# Working the Leucine Helix: Variants of a Nanobody Against Thiamine-Phosphate Synthase

A leucine on a helix near the start of the target chain gives a binder something greasy to cover, but a lysine and two glutamates sit close by. Loops carrying a histidine, a tyrosine and a proline complete the site. How should a binder meet such a mixed surface?

The target is thiamine-phosphate synthase from Bacillota, an enzyme of vitamin B1 synthesis. The binder is a nanobody, which meets the target through three loops, CDR1 to CDR3. Both the complexes and the verdicts on binding here are computed predictions from models, not measurements.

Target sequence: MTKEEHVKHLLEDPVYAIMGNEELCLGRSNMDVAKELIAAGVTIIQYREKHKKWRAKYEETKAIAQLCHDHNVTFIMNDSTDLAIACGADGIHVGQDDAPAQIVRQLAGPDVFIGVSTNTIDEMKQALADGADYVGFGPMFPTQSKKDADEVVTPEAKAYALHYELPVVTIGGVSLENIRSLYDEGFRSFAMISAIVGQKDIKGAVEKIRQTLGC

Starting nanobody, the first parent sequence: QVQLVESGGGSVQAGGSLRLSCAASGNTFRILSMGWFRQGPGKEREGVASISISGSITYYTDSVKGRFTISQDNAKNTIYLQMNSLKPEDTAMYFCAGGLIPSPKTFRREYFAYWGRGTQVTVSS

In silico complex, binder last:
Amino acid sequence: MTKEEHVKHLLEDPVYAIMGNEELCLGRSNMDVAKELIAAGVTIIQYREKHKKWRAKYEETKAIAQLCHDHNVTFIMNDSTDLAIACGADGIHVGQDDAPAQIVRQLAGPDVFIGVSTNTIDEMKQALADGADYVGFGPMFPTQSKKDADEVVTPEAKAYALHYELPVVTIGGVSLENIRSLYDEGFRSFAMISAIVGQKDIKGAVEKIRQTLGC
Amino acid sequence: QVQLVESGGGSVQAGGSLRLSCAASGNTFRILSMGWFRQGPGKEREGVASISISGSITYYTDSVKGRFTISQDNAKNTIYLQMNSLKPEDTAMYFCAGGLIPSPKTFRREYFAYWGRGTQVTVSS
Repeated sequence: MTKEEHVKHLLEDPVYAIMGNEELCLGRSNMDVAKELIAAGVTIIQYREKHKKWRAKYEETKAIAQLCHDHNVTFIMNDSTDLAIACGADGIHVGQDDAPAQIVRQLAGPDVFIGVSTNTIDEMKQALADGADYVGFGPMFPTQSKKDADEVVTPEAKAYALHYELPVVTIGGVSLENIRSLYDEGFRSFAMISAIVGQKDIKGAVEKIRQTLGC
Repeated sequence: QVQLVESGGGSVQAGGSLRLSCAASGNTFRILSMGWFRQGPGKEREGVASISISGSITYYTDSVKGRFTISQDNAKNTIYLQMNSLKPEDTAMYFCAGGLIPSPKTFRREYFAYWGRGTQVTVSS
């Protein structure tokens, strides 16, 4: 897949699924969660696992990346540029304390799909200048899914994000109950963890989200 | 289906003017910005002008600034390109495009999912 195809997945499918923490997935294996997401028609999956050691993550993500590629699903690695390269991820998502997008590009090459977590106007400006392909923007609502989360984005930052020059993926407290309000404001891409992979019926959860958005 | 239909192309002498129109129809709710692209003989397709869906923000490539004006009529789901002081180098097939991001400040083709078939503009010396 080309970077242009990853952009189309991001812009044409409102669902951006984040997985990797088996405790948040009702004890299911990450491979089984990935299979269920693919069966639900998800086109972008981010692997975000914070506790396993590198070798264990590598073996798991090498298999999940191959599964995603076999089904034309974009696979994004959280944080780790070296692991993303080693497992064959299509992209890398970094936060404000991780390698900046310019350095990720130098290490992983021109074709890697790079996302940057942002909260403020200045962070969004810097992500663009650093050569990011998209930004995560949040938290949109108070959330407990990510410890030590930043403060909820300001109204001024939301207004800026709605005219931002790169694709914007909203994140942080997004759920079936509030996603329509973000859509009505003009947002079109939604990263979710517990709202999707924390559900017993992942397919049903994705379908309800799409129905709520008229997709 | 989204359908974009351009009109208003033709032949004109250098220094002349033309006005292009692009009517959008179908399920346009995903369109967050609109733009004009052009492709001249032997050249790659390039961005010309773009406009946010609200109409409040416009953007132009440097070679057309001050000569071309993009505008819209939301009641008719139509955008326009007023082309003044035309030069032979403006000769191209002009395409209307619908974008999936709200910012008009980029001509990255991967952000535009909907395309018209184009209308020819020919400017003679």

Residues are numbered sequentially along each chain. The leucine is the target's Leu11, with Val7, Lys8 and Glu12 beside it and His163 to Pro167 in the loop region opposite. In the starting model, CDR3 does most of the work: Leu100 and Ile101 touch Leu11, and Ser103 hydrogen-bonds to the backbone of His163.

## 1. Phe29 to Ile with Ser54 to Glu

True or false: relative to the parent sequence, Phe29 to Ile plus Ser54 to Glu would favor binding to the target?

True, by prediction, and this variant becomes the parent sequence. In CDR1, Phe29 only grazes the target's Tyr183 and Arg188; Ile29 keeps a light touch on Tyr183. In CDR2, residue 54 has no steady contact before or after. The contacts do not explain the gain.

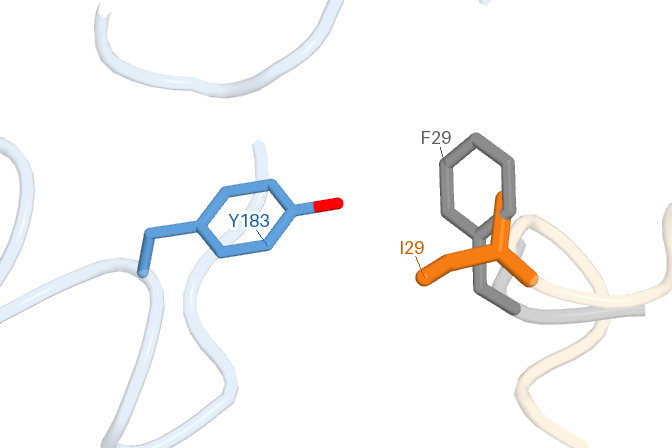
Phe29 to Ile, with the old side chain gray, the new one orange and the target's Tyr183 blue. Here and below, any dashes link polar atoms that lie close in one sampled model; the description keeps to bonds found in a majority of the models.

## 2. Leu32 to Arg with Tyr111 to Leu

Up, down or flat: predicted binding after Leu32 to Arg in CDR1 and Tyr111 to Leu in CDR3?

Up, the model says, and the pair is carried forward. Leu32 rests on the target's Arg188. Arg32 still does, despite the like charge, and its side chain adds a hydrogen bond to the backbone of Gly186. Leu111 keeps Tyr111's contacts with Val7 and Pro167, presumably because both surfaces are greasy. Nearby, the binder's Leu100 now also reaches Val7 and Lys8. The two mutations' shares cannot be separated.

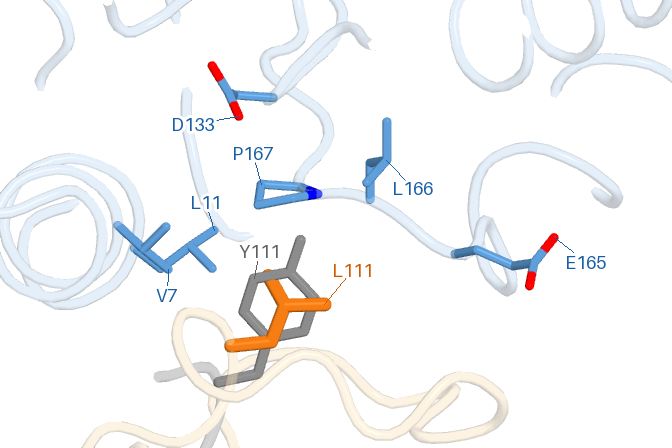
Tyr111 to Leu, shown with target residues including Val7, Leu11 and Pro167.

## 3. Leu100 to Asn, Ser103 to Gly, Lys105 to Arg, Thr106 to Val

Suppose these four CDR3 mutations were present. Would this binder become a poorer binder of the target?

Yes, a much poorer one is predicted, so the parent sequence stays. In the parent, Leu100 covers the target's Val7, Lys8, Leu11 and Glu12, Ser103 hydrogen-bonds to the backbone of His163, and Lys105 lies along Glu165. The variant's placement is too uncertain to read new contacts. Polar Asn is probably a poor substitute for Leu against Val7 and Leu11, but the other mutations may share the blame.

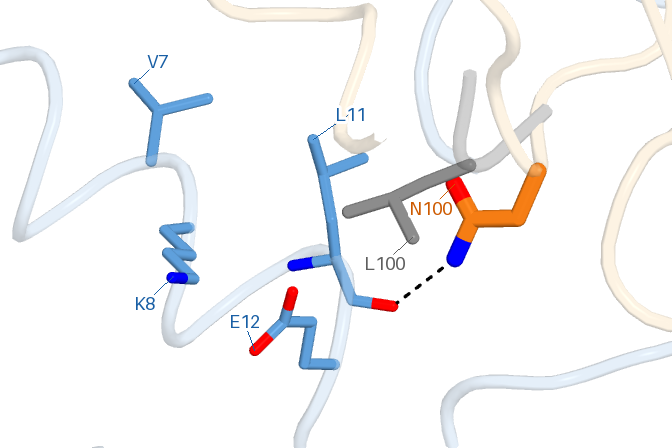
Leu100 to Asn, shown with the target's Val7, Lys8, Leu11 and Glu12.

## 4. Ser52 to Arg with Ala113 to Leu

True or false: Ser52 to Arg in CDR2 plus Ala113 to Leu in CDR3 would favor binding over the parent sequence?

False; the pair is predicted to disfavor binding, and it is set aside. Ser52 touches nothing steadily, whereas Arg52 hydrogen-bonds to the target's His163. Ala113 meets Lys8, and Leu113 extends to Glu4 and Val7. Against that, Leu100 loses Val7 and Lys8, and Arg32 leaves Arg188. This mix of gains and losses does not settle why the result is worse.

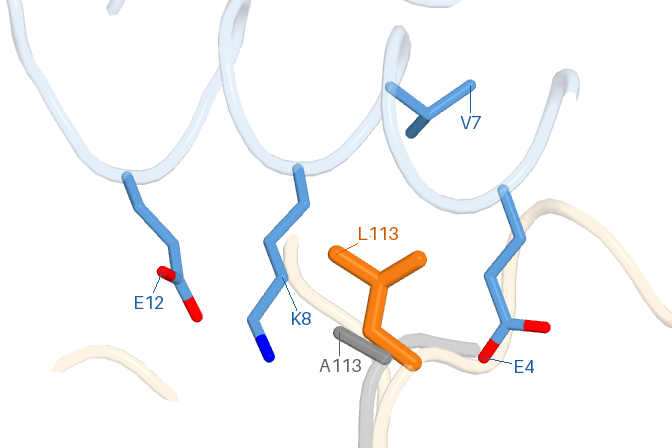
Ala113 to Leu, shown with the target's Glu4, Val7, Lys8 and Glu12.

## 5. Ser103 to Tyr with Glu110 to Arg

Up, down or flat: predicted binding after Ser103 to Tyr and Glu110 to Arg, both in CDR3?

Down, according to the model; the parent sequence is unchanged. Tyr103 adds contact with the target's Leu162 but loses Ser103's hydrogen bond to the backbone of His163. Glu110 sits near Asp133, a like charge. Arg110 turns that into a salt bridge but brings its positive charge close to Lys3. One repulsion may simply have replaced another.

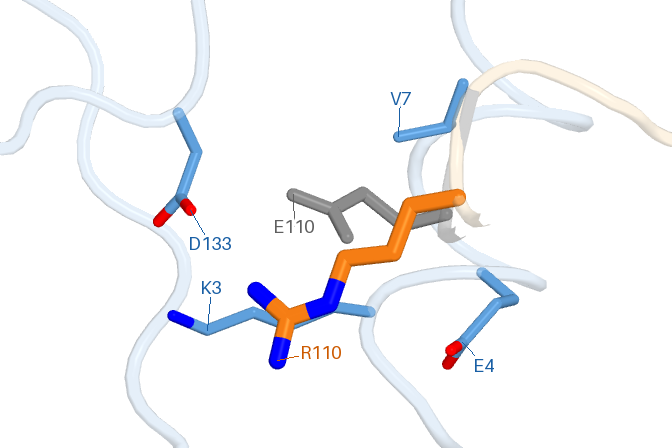
Glu110 to Arg, shown with the target's Lys3, Glu4, Val7 and Asp133.

## 6. Ile101 to Val, Arg108 to Tyr, Ala113 to Asp, Tyr114 to Leu

Suppose these four CDR3 mutations were present. Would the nanobody become a poorer binder?

Yes, far poorer by prediction, and none is kept. In the parent, Ile101 touches the target's Glu165 and Pro167, Arg108 covers Leu166, Ala113 meets Lys8, and Tyr114 hydrogen-bonds to Glu12. The variant has no reliable pose to compare. One likely cost is at 114, since a leucine side chain cannot form a hydrogen bond.

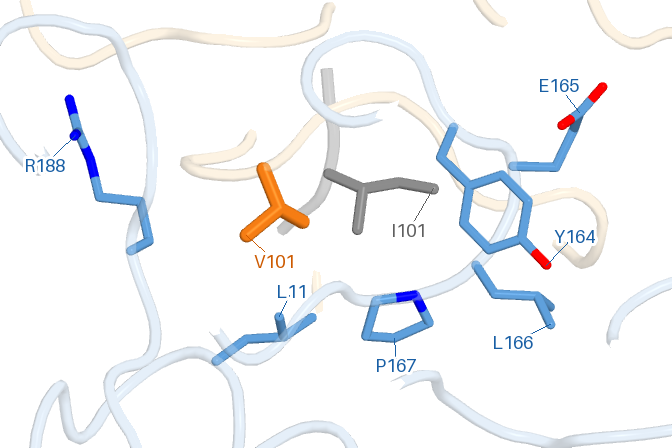
Ile101 to Val, shown with target residues including Leu11, Glu165, Leu166 and Pro167.

## 7. Arg32 to His, Leu100 to Phe, Thr106 to His, Arg109 to Lys

True or false: these mutations, one in CDR1 and three in CDR3, would favor binding to the target?

False; they are predicted to disfavor it strongly, and the parent sequence stands. The parent's Arg32 bonds to the backbone of the target's Gly186, and Leu100 covers the patch around Leu11. Thr106 and Arg109 make only glancing contact. No dependable pose shows what replaces them. Phe100 is still greasy, so its larger aromatic ring may be the difficulty there.

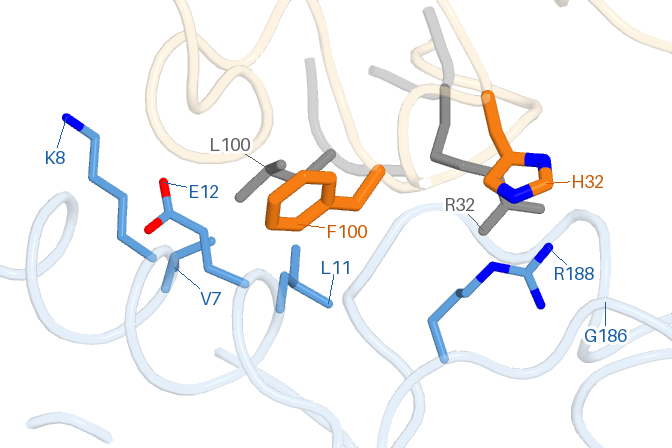
Leu100 to Phe and Arg32 to His, shown with target residues including Leu11, Glu12, Gly186 and Arg188.

## 8. Ile101 to Thr with Leu111 to Ser

Up, down or flat: predicted binding after Ile101 to Thr and Leu111 to Ser in CDR3?

Down, and by a large margin in the model; neither is carried forward. Thr101 stays against the target's Pro167 and gains a hydrogen bond to the backbone of Glu165. Ser111, however, gives up Val7 and Pro167 for a faint touch on Glu165. Small polar side chains probably cover this greasy surface too poorly.

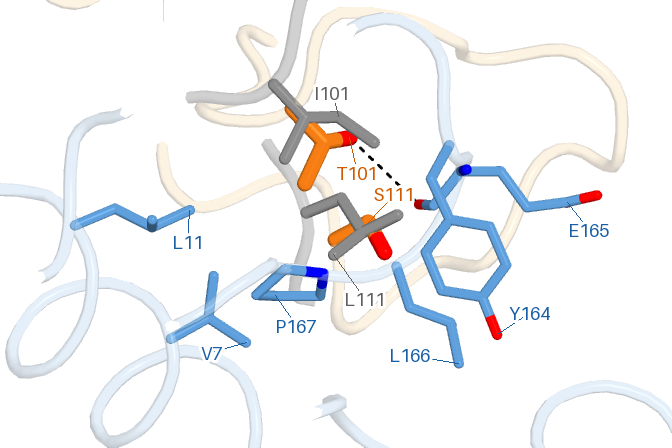
Ile101 to Thr and Leu111 to Ser, shown with target residues including Val7, Glu165 and Pro167.

## 9. Arg108 to Trp with Ala113 to Arg

Suppose Arg108 to Trp and Ala113 to Arg were present in CDR3. Would this be a poorer binder of the target?

Yes, a much poorer one is expected, and the parent sequence remains. There, Arg108 lies on the target's Leu166 and Ala113 on Lys8. The new pose is not trustworthy, so the replacements' contacts are unknown. An arginine at 113 would probably be unwelcome beside Lys8, as both are positive.

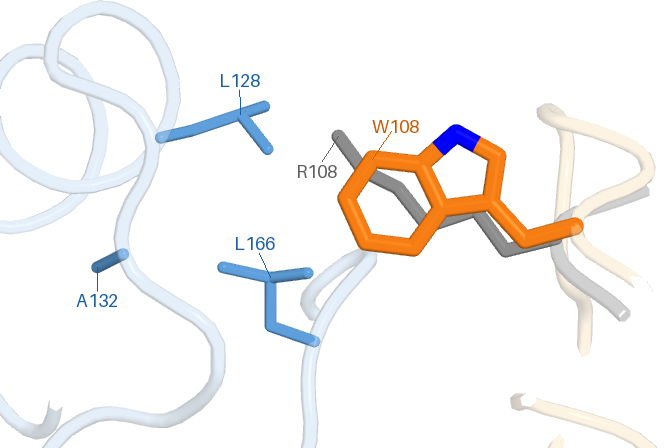
Arg108 to Trp, with the variant laid onto the earlier design's pose near the target's Leu128, Ala132 and Leu166.

## 10. Ile101 to Trp with Tyr114 to His

True or false: Ile101 to Trp plus Tyr114 to His, both in CDR3, would favor binding to the target?

False; binding is predicted to fall sharply, and the pair is dropped. Trp101 actually gathers contacts, touching the target's Leu11, Leu166, Pro167 and Val168 and bonding to the backbone of Tyr164 and Leu166. His114 keeps only a faint touch on Glu12, without Tyr114's hydrogen bond. That loss may matter, but the pair cannot be untangled.

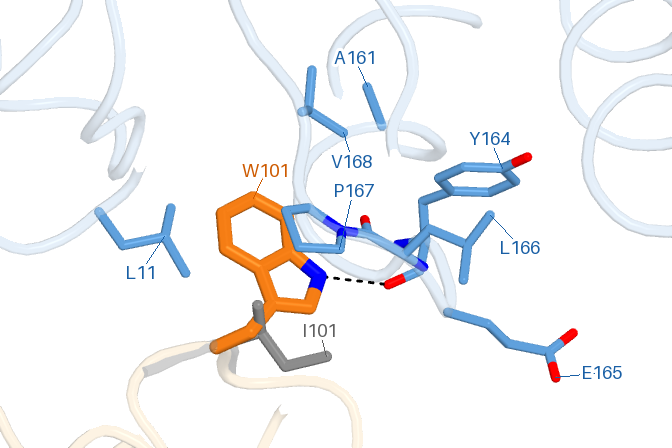
Ile101 to Trp, shown with target residues including Leu11, Tyr164, Leu166 and Val168.

## 11. Leu100 to Ile with Pro102 to Gly

Up, down or flat: predicted binding after Leu100 to Ile and Pro102 to Gly in CDR3?

Down, again by a large predicted margin; the parent sequence is kept. Ile100 holds the target's Leu11 but loses Val7, Lys8 and Glu12. Gly102, like Pro102, makes only slight contact. Glu54 gains a hydrogen bond to His163, while Arg108 loses Leu166. Ile is as greasy as Leu, so greasiness alone is probably not enough at 100.

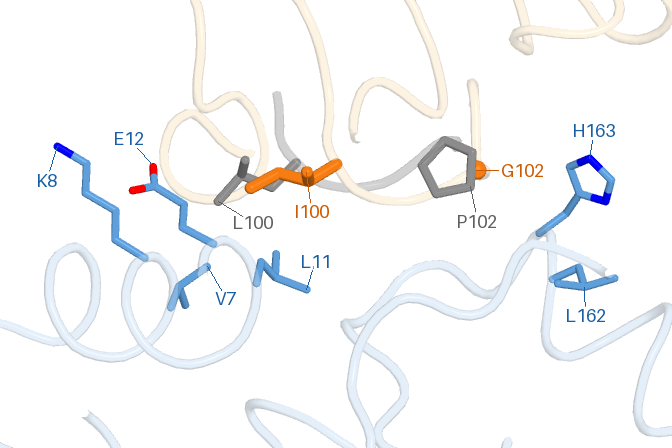
Leu100 to Ile and Pro102 to Gly, shown with target residues including Val7, Leu11, Leu162 and His163.

## 12. Ile57 to Ser, Leu100 to Asn, Ser103 to Gly, Lys105 to Arg

Suppose Ile57 to Ser in CDR2 joined three CDR3 mutations already met in variant 3. Would binding become poorer?

Yes, much poorer in the prediction, and the parent sequence stays. Ile57 has no steady target contact to lose. Leu100, Ser103 and Lys105 all do, and the variant's pose is again too unsure to show what follows. Polar Asn100 facing the target's Val7 and Leu11 remains a plausible cause, though the trio has not been split.

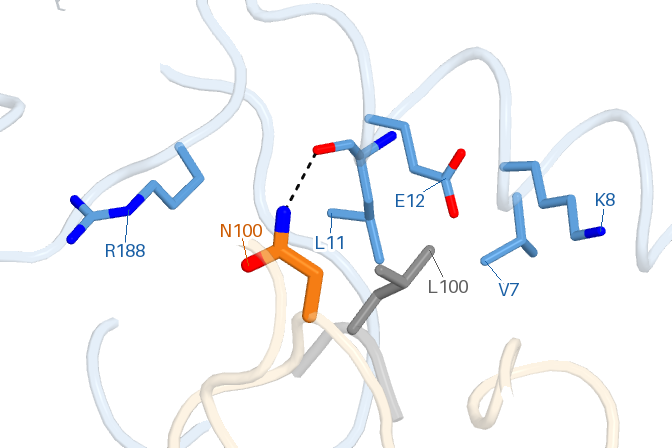
Leu100 to Asn, shown with target residues including Val7, Lys8, Leu11 and Glu12.

## 13. Arg30 to Lys with Arg108 to Tyr

True or false: Arg30 to Lys in CDR1 plus Arg108 to Tyr in CDR3 would favor binding to the target?

False; the model strongly disfavors the pair, and it goes no further. Yet Lys30 keeps Arg30's contact with the target's Glu12 and the hydrogen bond to its backbone, and Tyr108 still covers Leu166. The contacts do not explain so large a drop. Tyr108 does give up a positive charge, which may count.

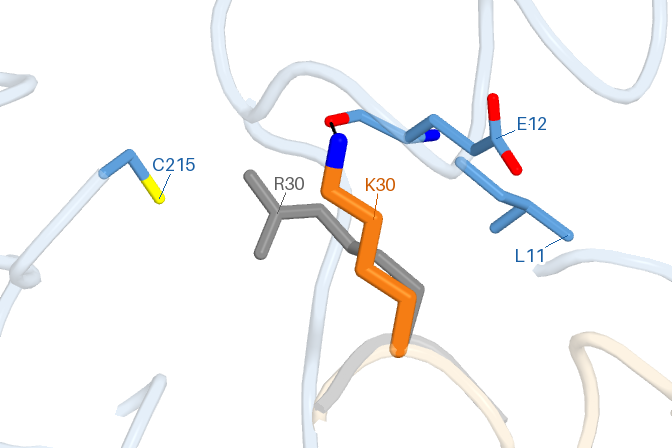
Arg30 to Lys, shown with the target's Leu11, Glu12 and Cys215.

## 14. Arg30 to Asp with Leu100 to Ile

Up, down or flat: predicted binding after Arg30 to Asp in CDR1 and Leu100 to Ile in CDR3?

Down, and far down by prediction; the parent sequence holds. Asp30 loses Arg30's contact with the target's Glu12, including the hydrogen bond to its backbone. Ile100 keeps Val7 and Leu11 but not Lys8 or Glu12. A negative charge at 30 is probably ill suited to a spot beside Glu12, though Ile100 may also contribute.

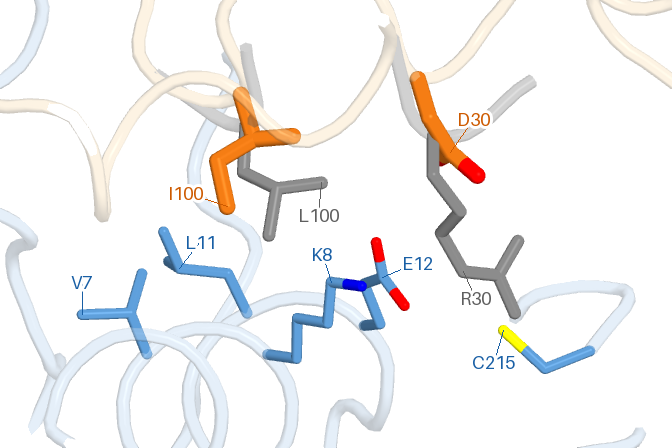
Leu100 to Ile and Arg30 to Asp, shown with target residues including Val7, Lys8, Leu11 and Glu12.

## 15. Glu110 to Tyr with Ala113 to Leu

Suppose Glu110 to Tyr and Ala113 to Leu were present in CDR3. Would this binder become a poorer one?

No, a better one is predicted, and this variant becomes the parent sequence. Tyr110 keeps the target's Lys3 and Glu4, adds Val7, and hydrogen-bonds to Asp133. Replacing a negative side chain with a neutral one probably eases repulsion there. Leu113 touches Val7 as well as Lys8. Arg108 gains a hydrogen bond to the backbone of Ala132, while Leu100 gives up Val7 and Lys8. Credit belongs to the pair.

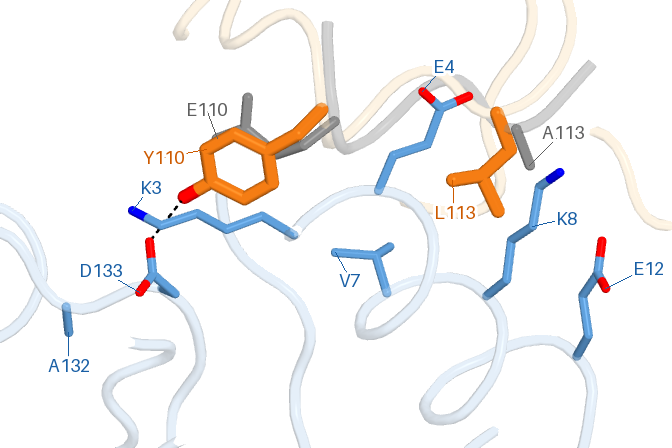
Glu110 to Tyr and Ala113 to Leu, shown with target residues including Lys3, Val7, Lys8 and Asp133.

## 16. Ser52 to Arg, Pro102 to Ala, Ser103 to Gly, Pro104 to Ile

True or false: Ser52 to Arg in CDR2 with these three CDR3 mutations would favor binding over the new parent sequence?

True, by prediction, and all four are carried forward. Arg52 and Ala102 both touch the target's His163. Gly103 forms a backbone-to-backbone hydrogen bond with Tyr164, and the backbones of Ile104 and Lys105 bond to Glu165. Losing side-chain bulk at 103 may help the loop come close. Arg30 and Arg32 lose their hydrogen bonds to the backbones of Glu12 and Gly186, evidently an affordable price in the model.

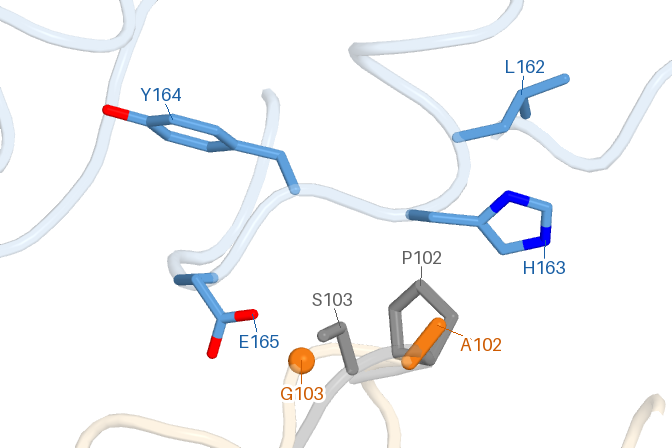
Ser103 to Gly and Pro102 to Ala, shown with the target's Leu162, His163, Tyr164 and Glu165.

## 17. Ser33 to Ala with Ile53 to Leu

Up, down or flat: predicted binding after Ser33 to Ala in CDR1 and Ile53 to Leu in CDR2?

Flat, as far as the model can tell, so the parent sequence stays. Neither position has a steady target contact before or after, which fits the result. Elsewhere, Glu54 loses its hydrogen bond to the target's His163, and Tyr110 gains contact with Asp133.

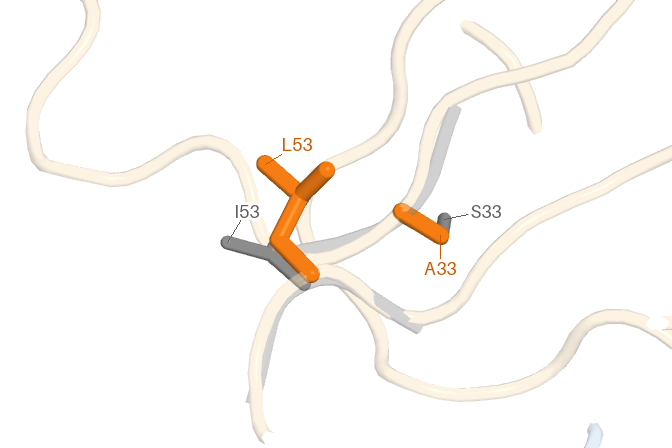
Ser33 to Ala and Ile53 to Leu, with no target residue close enough to be drawn.

## 18. Gly103 to Glu with Tyr110 to Arg

Suppose Gly103 to Glu and Tyr110 to Arg were present in CDR3. Would this binder become poorer?

Yes, far poorer by prediction, and the parent sequence is kept. Glu103 loses the backbone bond with the target's Tyr164 and sits near Glu165, a like charge. Arg110 forms a salt bridge with Glu4 but nears Lys3 and loses Val7 and the bond to Asp133. Repulsion at both positions is a likely contributor.

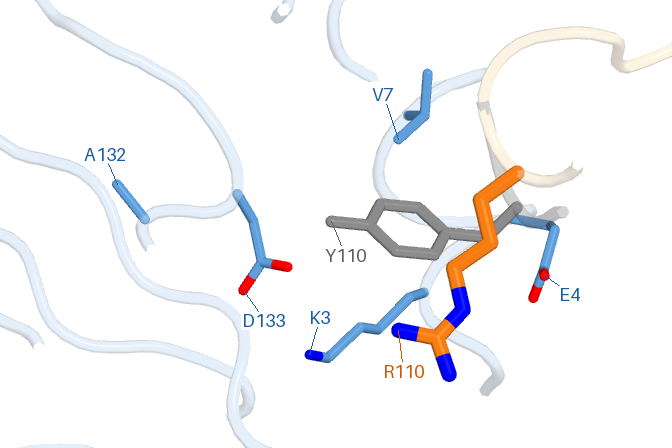
Tyr110 to Arg, shown with the target's Lys3, Glu4, Val7, Ala132 and Asp133.

## The best design

The best design overall is variant 16, predicted to bind far better than the starting nanobody.

Final sequence: QVQLVESGGGSVQAGGSLRLSCAASGNTIRIRSMGWFRQGPGKEREGVASIRIEGSITYYTDSVKGRFTISQDNAKNTIYLQMNSLKPEDTAMYFCAGGLIAGIKTFRRYLFLYWGRGTQVTVSS

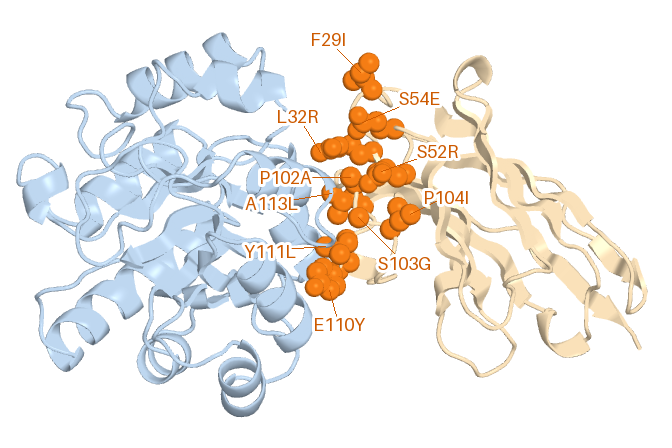
The whole final complex, with the target pale blue, the binder pale orange, and side chains that differ from the start shown as orange spheres.

## What this target wants from a binder

The predictions favor a greasy CDR3 core. Leu100 lies against the target's Leu11, Ile101 against Leu11, Leu166 and Pro167, and Leu111 against Pro167. Every variant that changed 100 or 101 did much worse, even with other greasy side chains, as did the one placing Ser at 111. All had companion mutations, so these are strong hints rather than proof.

Around that core, charge and polarity need matching. Position 110, between Lys3, Glu4 and Asp133, favors neutral Tyr; both variants with Arg there fared worse. Position 113 accepts Leu beside Val7 and Lys8 when Tyr110 is present, while variants with Asp or Arg failed. Tyr114 is worth keeping for its hydrogen bond to Glu12, and Arg108 for Leu166 and the backbone of Ala132.

Along His163 to Glu165, the predictions favor a slim loop that bonds through its own backbone. Gly103 suits this in the final setting, though it did not rescue variants carrying Asn100. Tyr or Glu at 103 came with losses. Arg52 and Glu54 can engage His163, but Arg52 appeared in both a worse and a better variant, so its value seems to depend on context.

In CDR1, it is prudent to keep Arg30 and Arg32, whose side chains can bond to target backbone. Positions 33 and 53 touch nothing and seem free to vary. Above all, avoid polar side chains in the greasy core, like charges near Lys3, Lys8 or Glu165, and the assumption that more contacts mean better binding: Trp101 gained many, in a variant predicted to be far worse.